Q: The site on this target, Coil containing protein, is mostly helical and mixes greasy side chains with polar and charged ones. How can a small binder cover the nonpolar surface without leaving polar groups cut off from water and partners?

The target: MTPEQKHLEDKLMGVDRNWRGTATNCLYSLESMMRLLDNGVSEYVLKCQVHNMMAWGLGHNAQQAVALAYSMLHNDGTSIPMVRECLVRAISQQKQYIHTLTKED

The starting minibinder, 87 residues long: SLSKEAAEDLVRLARTDISNALMQIEEELKSGDKELKKEAKKKLKHLVEEPELREKYLEELEEIDPEVAEEVAEIYDRIEEIAEEEV

A: Each variant probes that balance against the parent, the best design up to that point. Nothing here comes from an assay: the structures and all effects on binding are a model's predictions.

Q: What does T16S do in the binder's first helix?

A: It is predicted to strengthen binding, and the variant becomes the parent. Threonine only grazes target S29 and W56, and serine, a methyl group smaller, grazes just S29. Farther off, binder E50 gains packing on target H51 and a hydrogen bond to target Y70. The local contacts do not explain the gain.

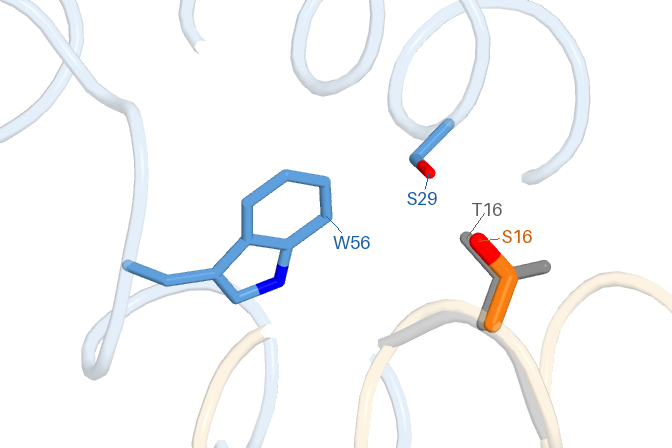
Binder T16S near target S29 and W56, with the old side chain gray, the new one orange and target residues blue. These views use one predicted model apiece and draw its polar contacts as dashes; a bond that most other predictions lack is treated as absent in the text.

Q: And K56E, in the third helix?

A: This change is predicted to weaken binding, so the parent stays. Both side chains rest against target Y44. Lysine's longer chain and positive charge may suit an aromatic ring better than a carboxylate does.

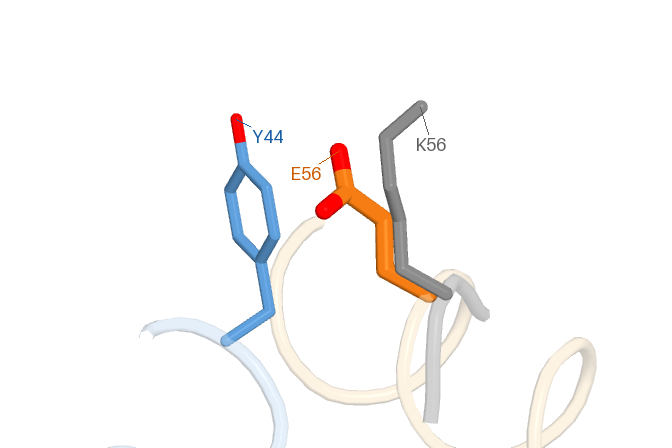
Binder K56E beside target Y44.

Q: How about E35V in the second helix, with E50W in the loop after it?

A: The pair is predicted to be tolerated, with no clear gain, and is not kept. Valine packs on target K11, which glutamate only brushed. Tryptophan retains the hydrogen bond to target Y70, trades the one to H74 for packing, and leaves H51. Glutamate therefore seems dispensable at binder position 50.

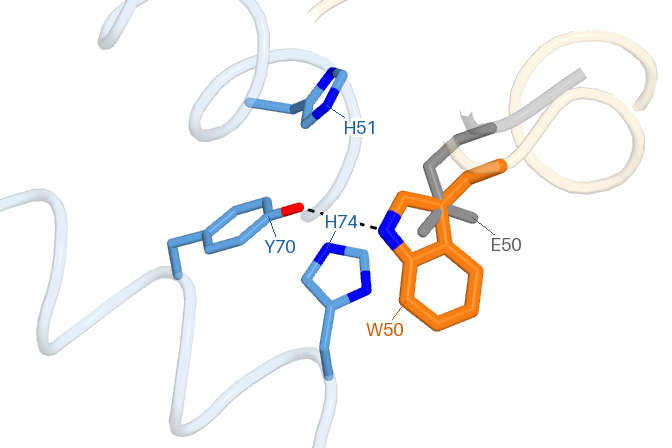
Binder E50W with target H51, Y70 and H74.

Q: Suppose L2R, near the N-terminus, accompanies L10I in the first helix?

A: Binding is predicted to weaken, and both are dropped. Arginine settles on target N39, while binder A6 loses its contact there. Isoleucine keeps leucine's packing on target L36 and V45, adding V41 and a backbone hydrogen bond to Q49. Extra contacts need not improve a design, and neither change can be blamed alone.

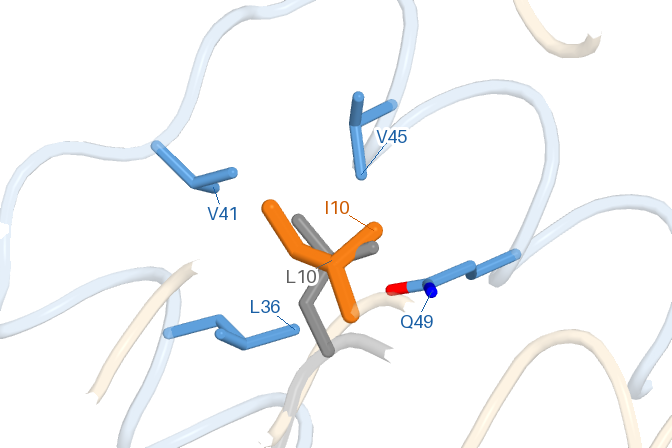
Binder L10I among target L36, V41, V45 and Q49.

Q: What of L10F and L13R, both in the first helix?

A: Together they are predicted to be damaging. Phenylalanine covers target L36 and V45 as leucine does. Binder L13 packs on target S29, S32, M33 and Q49, whereas arginine hydrogen-bonds to S29 but gives up M33 and Q49. Replacing a snug nonpolar group with a charge is a plausible cost, though the bulkier F10 may contribute.

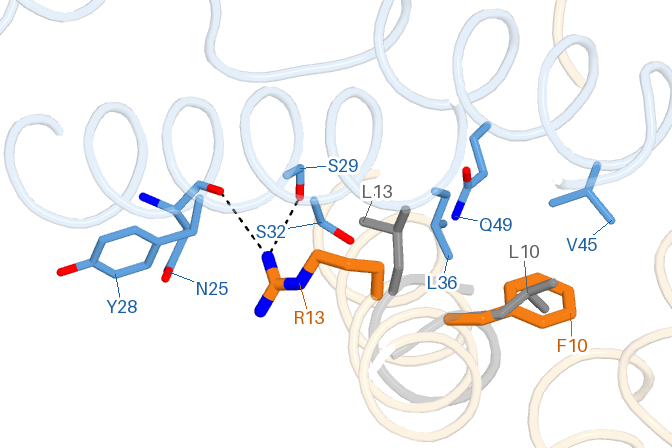
Binder L13R and L10F with target N25, Y28, S29, S32, L36, V45 and Q49.

Q: What happens with L36K and E39F in the second helix?

A: They are predicted to weaken binding greatly. Binder L36 lies on target K11, L12 and V15, and binder E39 on target L8, but neither replacement holds a steady contact. The salt bridge from binder D33 to target K11 goes too. Lysine may be a poor match for a greasy patch that already carries a positive charge.

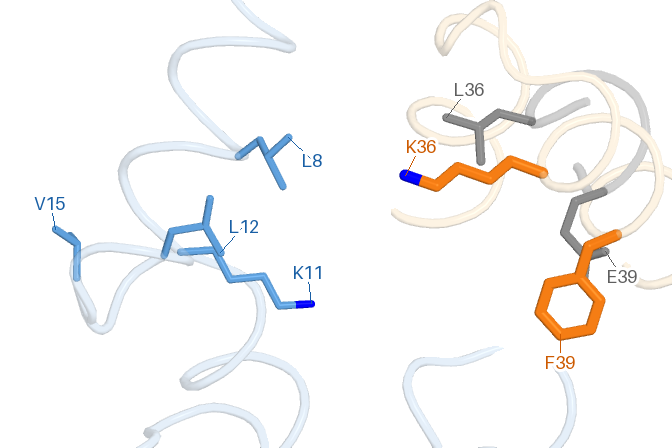
Binder L36K and E39F with target L8, K11, L12 and V15.

Q: And L2K with E28V, late in the first helix?

A: This variant is predicted to be severely damaging. Lysine scarcely reaches target N39, and valine packs on target W56 where glutamate lay on L12. Binder L13, N20 and L47 lose their respective contacts with target M33, W56 and A55. Such scattered losses suggest a shifted fit, which either change could cause.

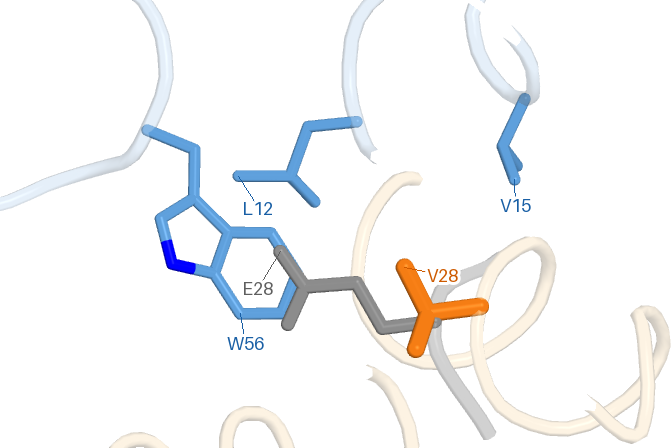
Binder E28V with target L12, V15 and W56.

Q: What does A6E do alone, early in the first helix?

A: It is predicted to weaken binding. Glutamate keeps alanine's packing on target N39 and adds a hydrogen bond to it. That bond may not repay the cost of pulling a larger, charged group partly out of water.

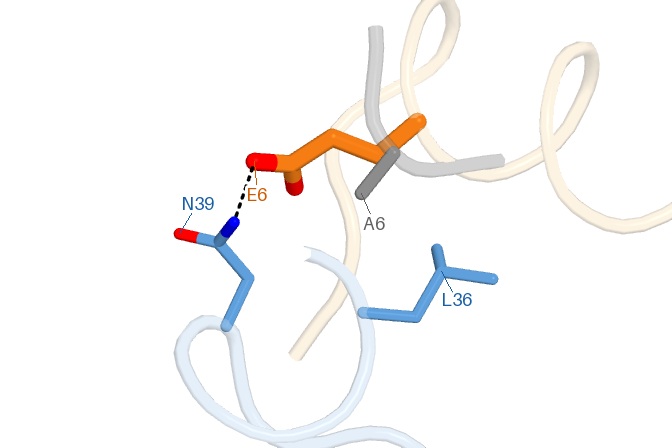
Binder A6E near target L36 and N39.

Q: How does L47N fare in the second helix?

A: It is predicted to be damaging. Leucine packs on target A55, while asparagine loses that contact and only skims target N52. Binder N20 also leaves target W56, though binder E27 and E28 move onto it. Alanine's methyl group offers an amide no hydrogen bond, so a nonpolar partner probably suits it better.

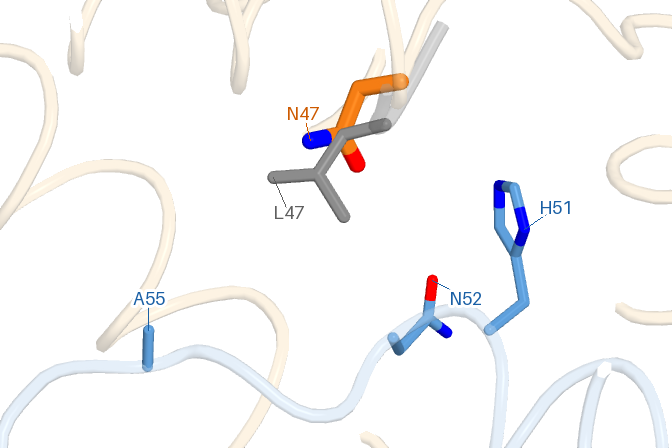
Binder L47N with target H51, N52 and A55.

Q: What about L13Q and N20D in the first helix?

A: Binding is predicted to weaken sharply. Glutamine hydrogen-bonds to target S29 but loses leucine's packing on S32, M33 and Q49. Aspartate stays on target W56 and adds a hydrogen bond to N25. As with L13R, trading packing for a polar contact looks costly, although neither variant isolates binder position 13.

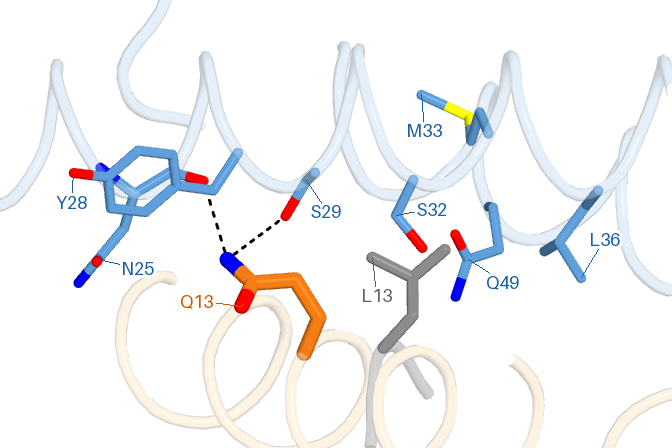
Binder L13Q with target N25, Y28, S29, S32, M33, L36 and Q49.

Q: And E28K together with L53I, in the third helix?

A: These are predicted to be tolerated, leaving the parent in place. Lysine lies on target L12 as glutamate does, and isoleucine matches leucine's packing on target Y44 and K47. Binder position 28 may touch through its carbon chain, making the sign of its charge unimportant.

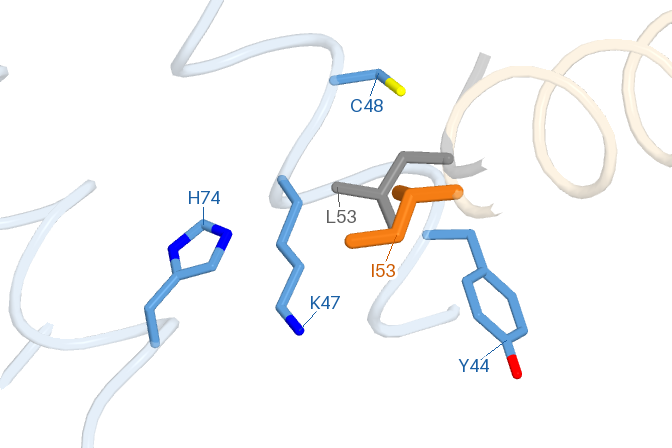
Binder L53I with target Y44, K47, C48 and H74.

Q: What follows from S31N, ending the first helix, and Y57K in the third?

A: The pair is predicted to be highly damaging. Serine and asparagine both have only slight contact with target V15. Tyrosine spans target V45, C48 and Q49, whereas lysine keeps the latter two, hydrogen-bonds to Q49 and loses V45. Swapping a broad ring for a flexible, charged chain is the likelier cause, though it is not isolated.

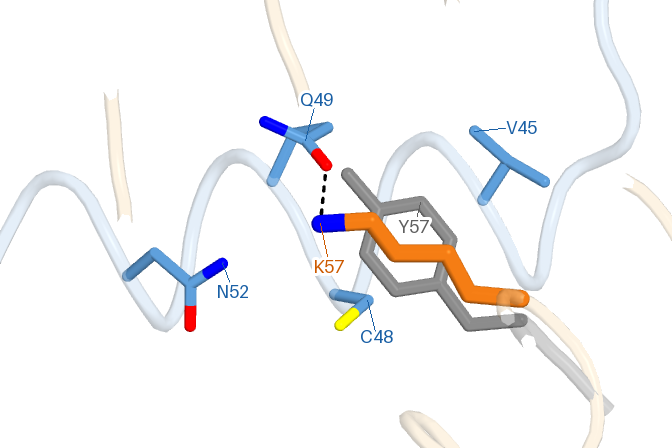
Binder Y57K with target V45, C48, Q49 and N52.

Q: How does the binder take L36W alone?

A: This change is predicted to weaken binding. Tryptophan packs on target K6 and W19 instead of K11, L12 and V15. Binder D33 switches to a salt bridge with target K6, close to the like charge of target E9. The ring may be too bulky for leucine's place, so being nonpolar seems insufficient here.

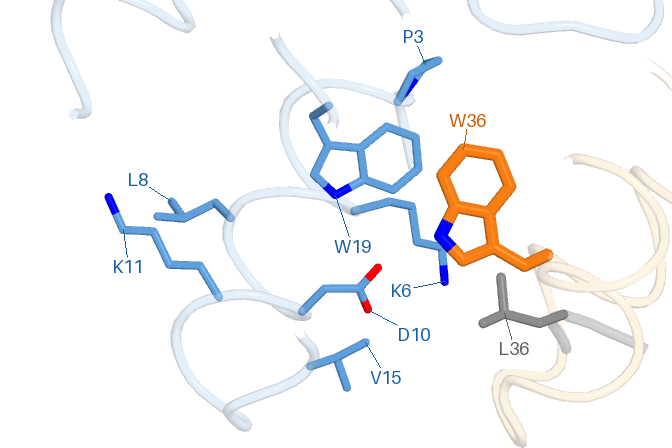
Binder L36W with target P3, K6, L8, D10, K11, V15 and W19.

Q: And E39W combined with Y57M?

A: That combination is predicted to be damaging. Tryptophan gives up glutamate's packing on target L8 and merely brushes L12. Methionine reaches target V45, C48 and Q49 just as tyrosine does. It may cover them less well than a flat ring, but the loss could equally come from binder position 39.

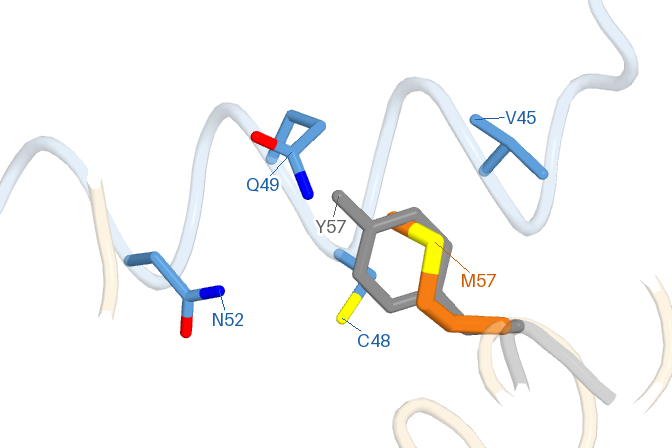
Binder Y57M with target V45, C48, Q49 and N52.

Q: What about S3T near the N-terminus, with D33A in the loop between the first two helices?

A: They are predicted to weaken binding substantially. Threonine, like serine, hardly meets target N39. Alanine loses aspartate's packing and salt bridge with target K11, and binder L36 slips from target K11 and L12 to K6. Having no acid to pair with a target lysine is the more plausible cause, though S3T is not ruled out.

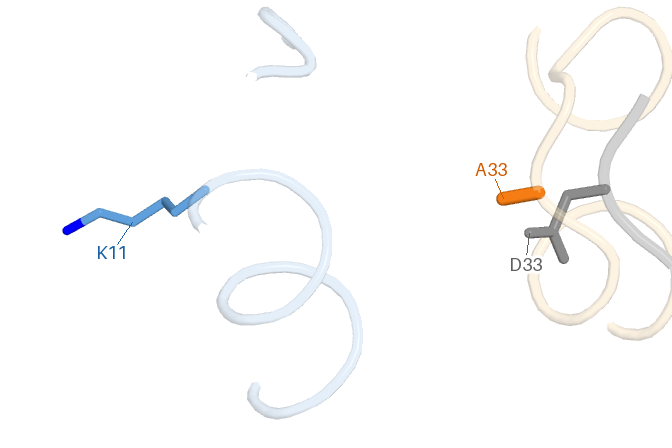
Binder D33A beside target K11.

Q: How do Q24E, in the first helix, and E50K fare?

A: They are predicted to be advantageous, and both pass into the new parent. Glutamate stays on target W56, leaves W19 and accepts a hydrogen bond from the backbone of G57, a good partner for a carboxylate. Lysine keeps the packing on target H51 but loses the hydrogen bonds to Y70 and H74. The backbone bond may drive the gain, but credit cannot be divided. Binder D33 and L36 also move to target K6, so that shift, seen in earlier weaker variants, need not itself be harmful.

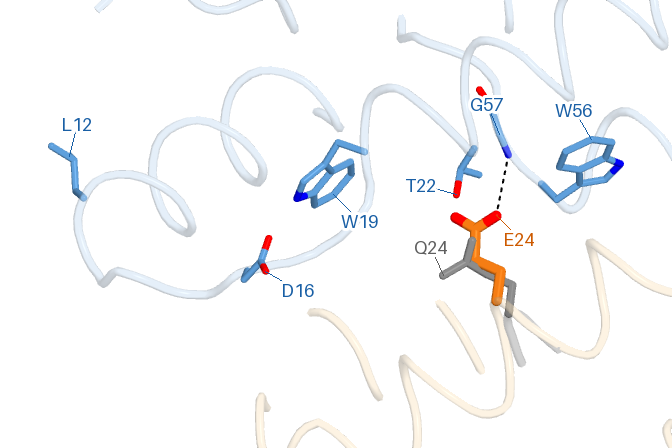
Binder Q24E with target L12, D16, W19, T22, W56 and G57.

Q: What do A6S and D9E do in the first helix?

A: Binding is predicted to strengthen, and this variant becomes the parent. Serine, like alanine, sits at the fringe of target L36 and N39. Aspartate barely reaches target R35 and L36 in the previous parent, while glutamate forms a salt bridge with R35, hydrogen-bonds to S32 and packs on S32 and L36. Its extra methylene probably supplies the reach, though A6S may help too.

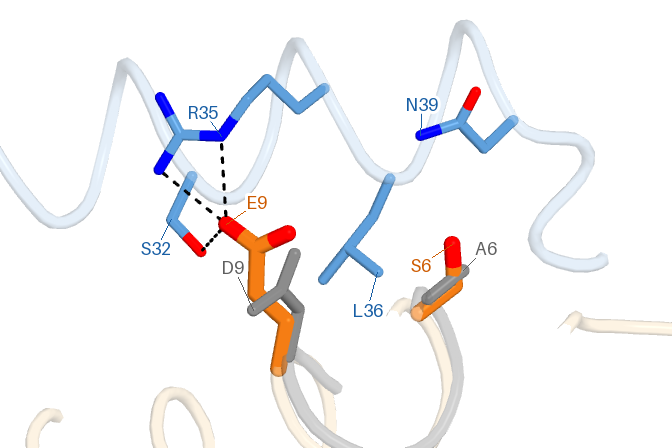
Binder D9E and A6S with target S32, R35, L36 and N39.

Q: And L53N?

A: It is predicted to be tolerated, without enough benefit to replace the parent. Leucine here touches target Y44, K47, C48, H51 and H74, and asparagine retains only Y44. Binder Y57 gains packing on target V45 and a hydrogen bond to Q49, which may compensate. With L53I, this suggests a forgiving position.

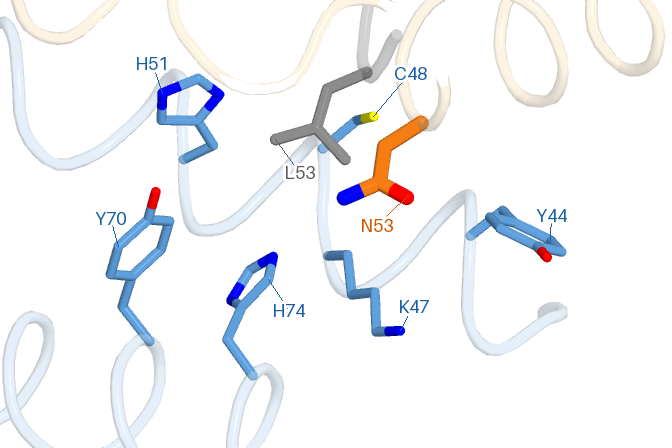
Binder L53N with target Y44, K47, C48, H51, Y70 and H74.

Q: Which design comes out best overall?

A: The one carrying A6S, D9E, T16S, Q24E and E50K. It is predicted to bind far more strongly than the start, with a confidently modelled interface.

Its sequence: SLSKESAEELVRLARSDISNALMEIEEELKSGDKELKKEAKKKLKHLVEKPELREKYLEELEEIDPEVAEEVAEIYDRIEEIAEEEV

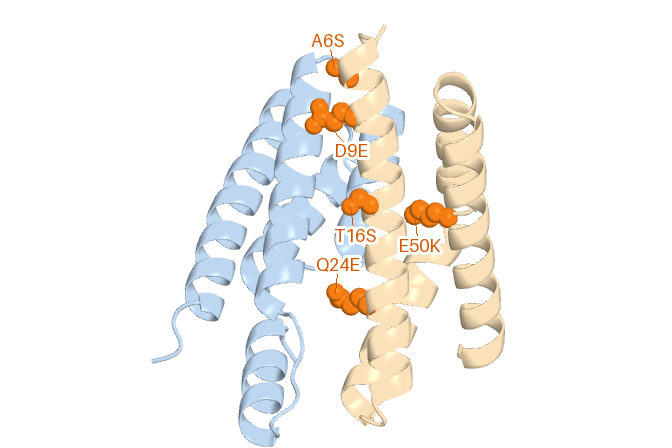
The whole final complex, with the target pale blue, the binder pale orange and side chains that differ from the start as orange spheres.

Q: What, then, does this target want from a binder?

A: The predictions favor a nonpolar core: binder L10 on target L36 and V45, binder L13 against target M33 and its neighbors, binder L47 on target A55, and binder Y57 over target C48 and Q49. Binder N20, A21 and E24 gather around target W56, while binder H46 holds target H51 and M54, though A21 and H46 are never varied.

Around that core, they favor acids that reach a partner, with binder E9 at target R35 and S32, and binder E24 at the backbone of target G57. Small residues suit binder positions 6 and 16, and binder D33, L36 and K56 are worth keeping. Binder positions 50 and 53 accept quite different side chains.

They disfavor polar or charged replacements at binder positions 13, 47 and 57, lysine or tryptophan at 36, aromatics at 39, and glutamate at 6 or 56. Several of these lessons rest on paired changes and remain tentative. Across the variants, a new hydrogen bond seldom appears to make up for lost nonpolar packing.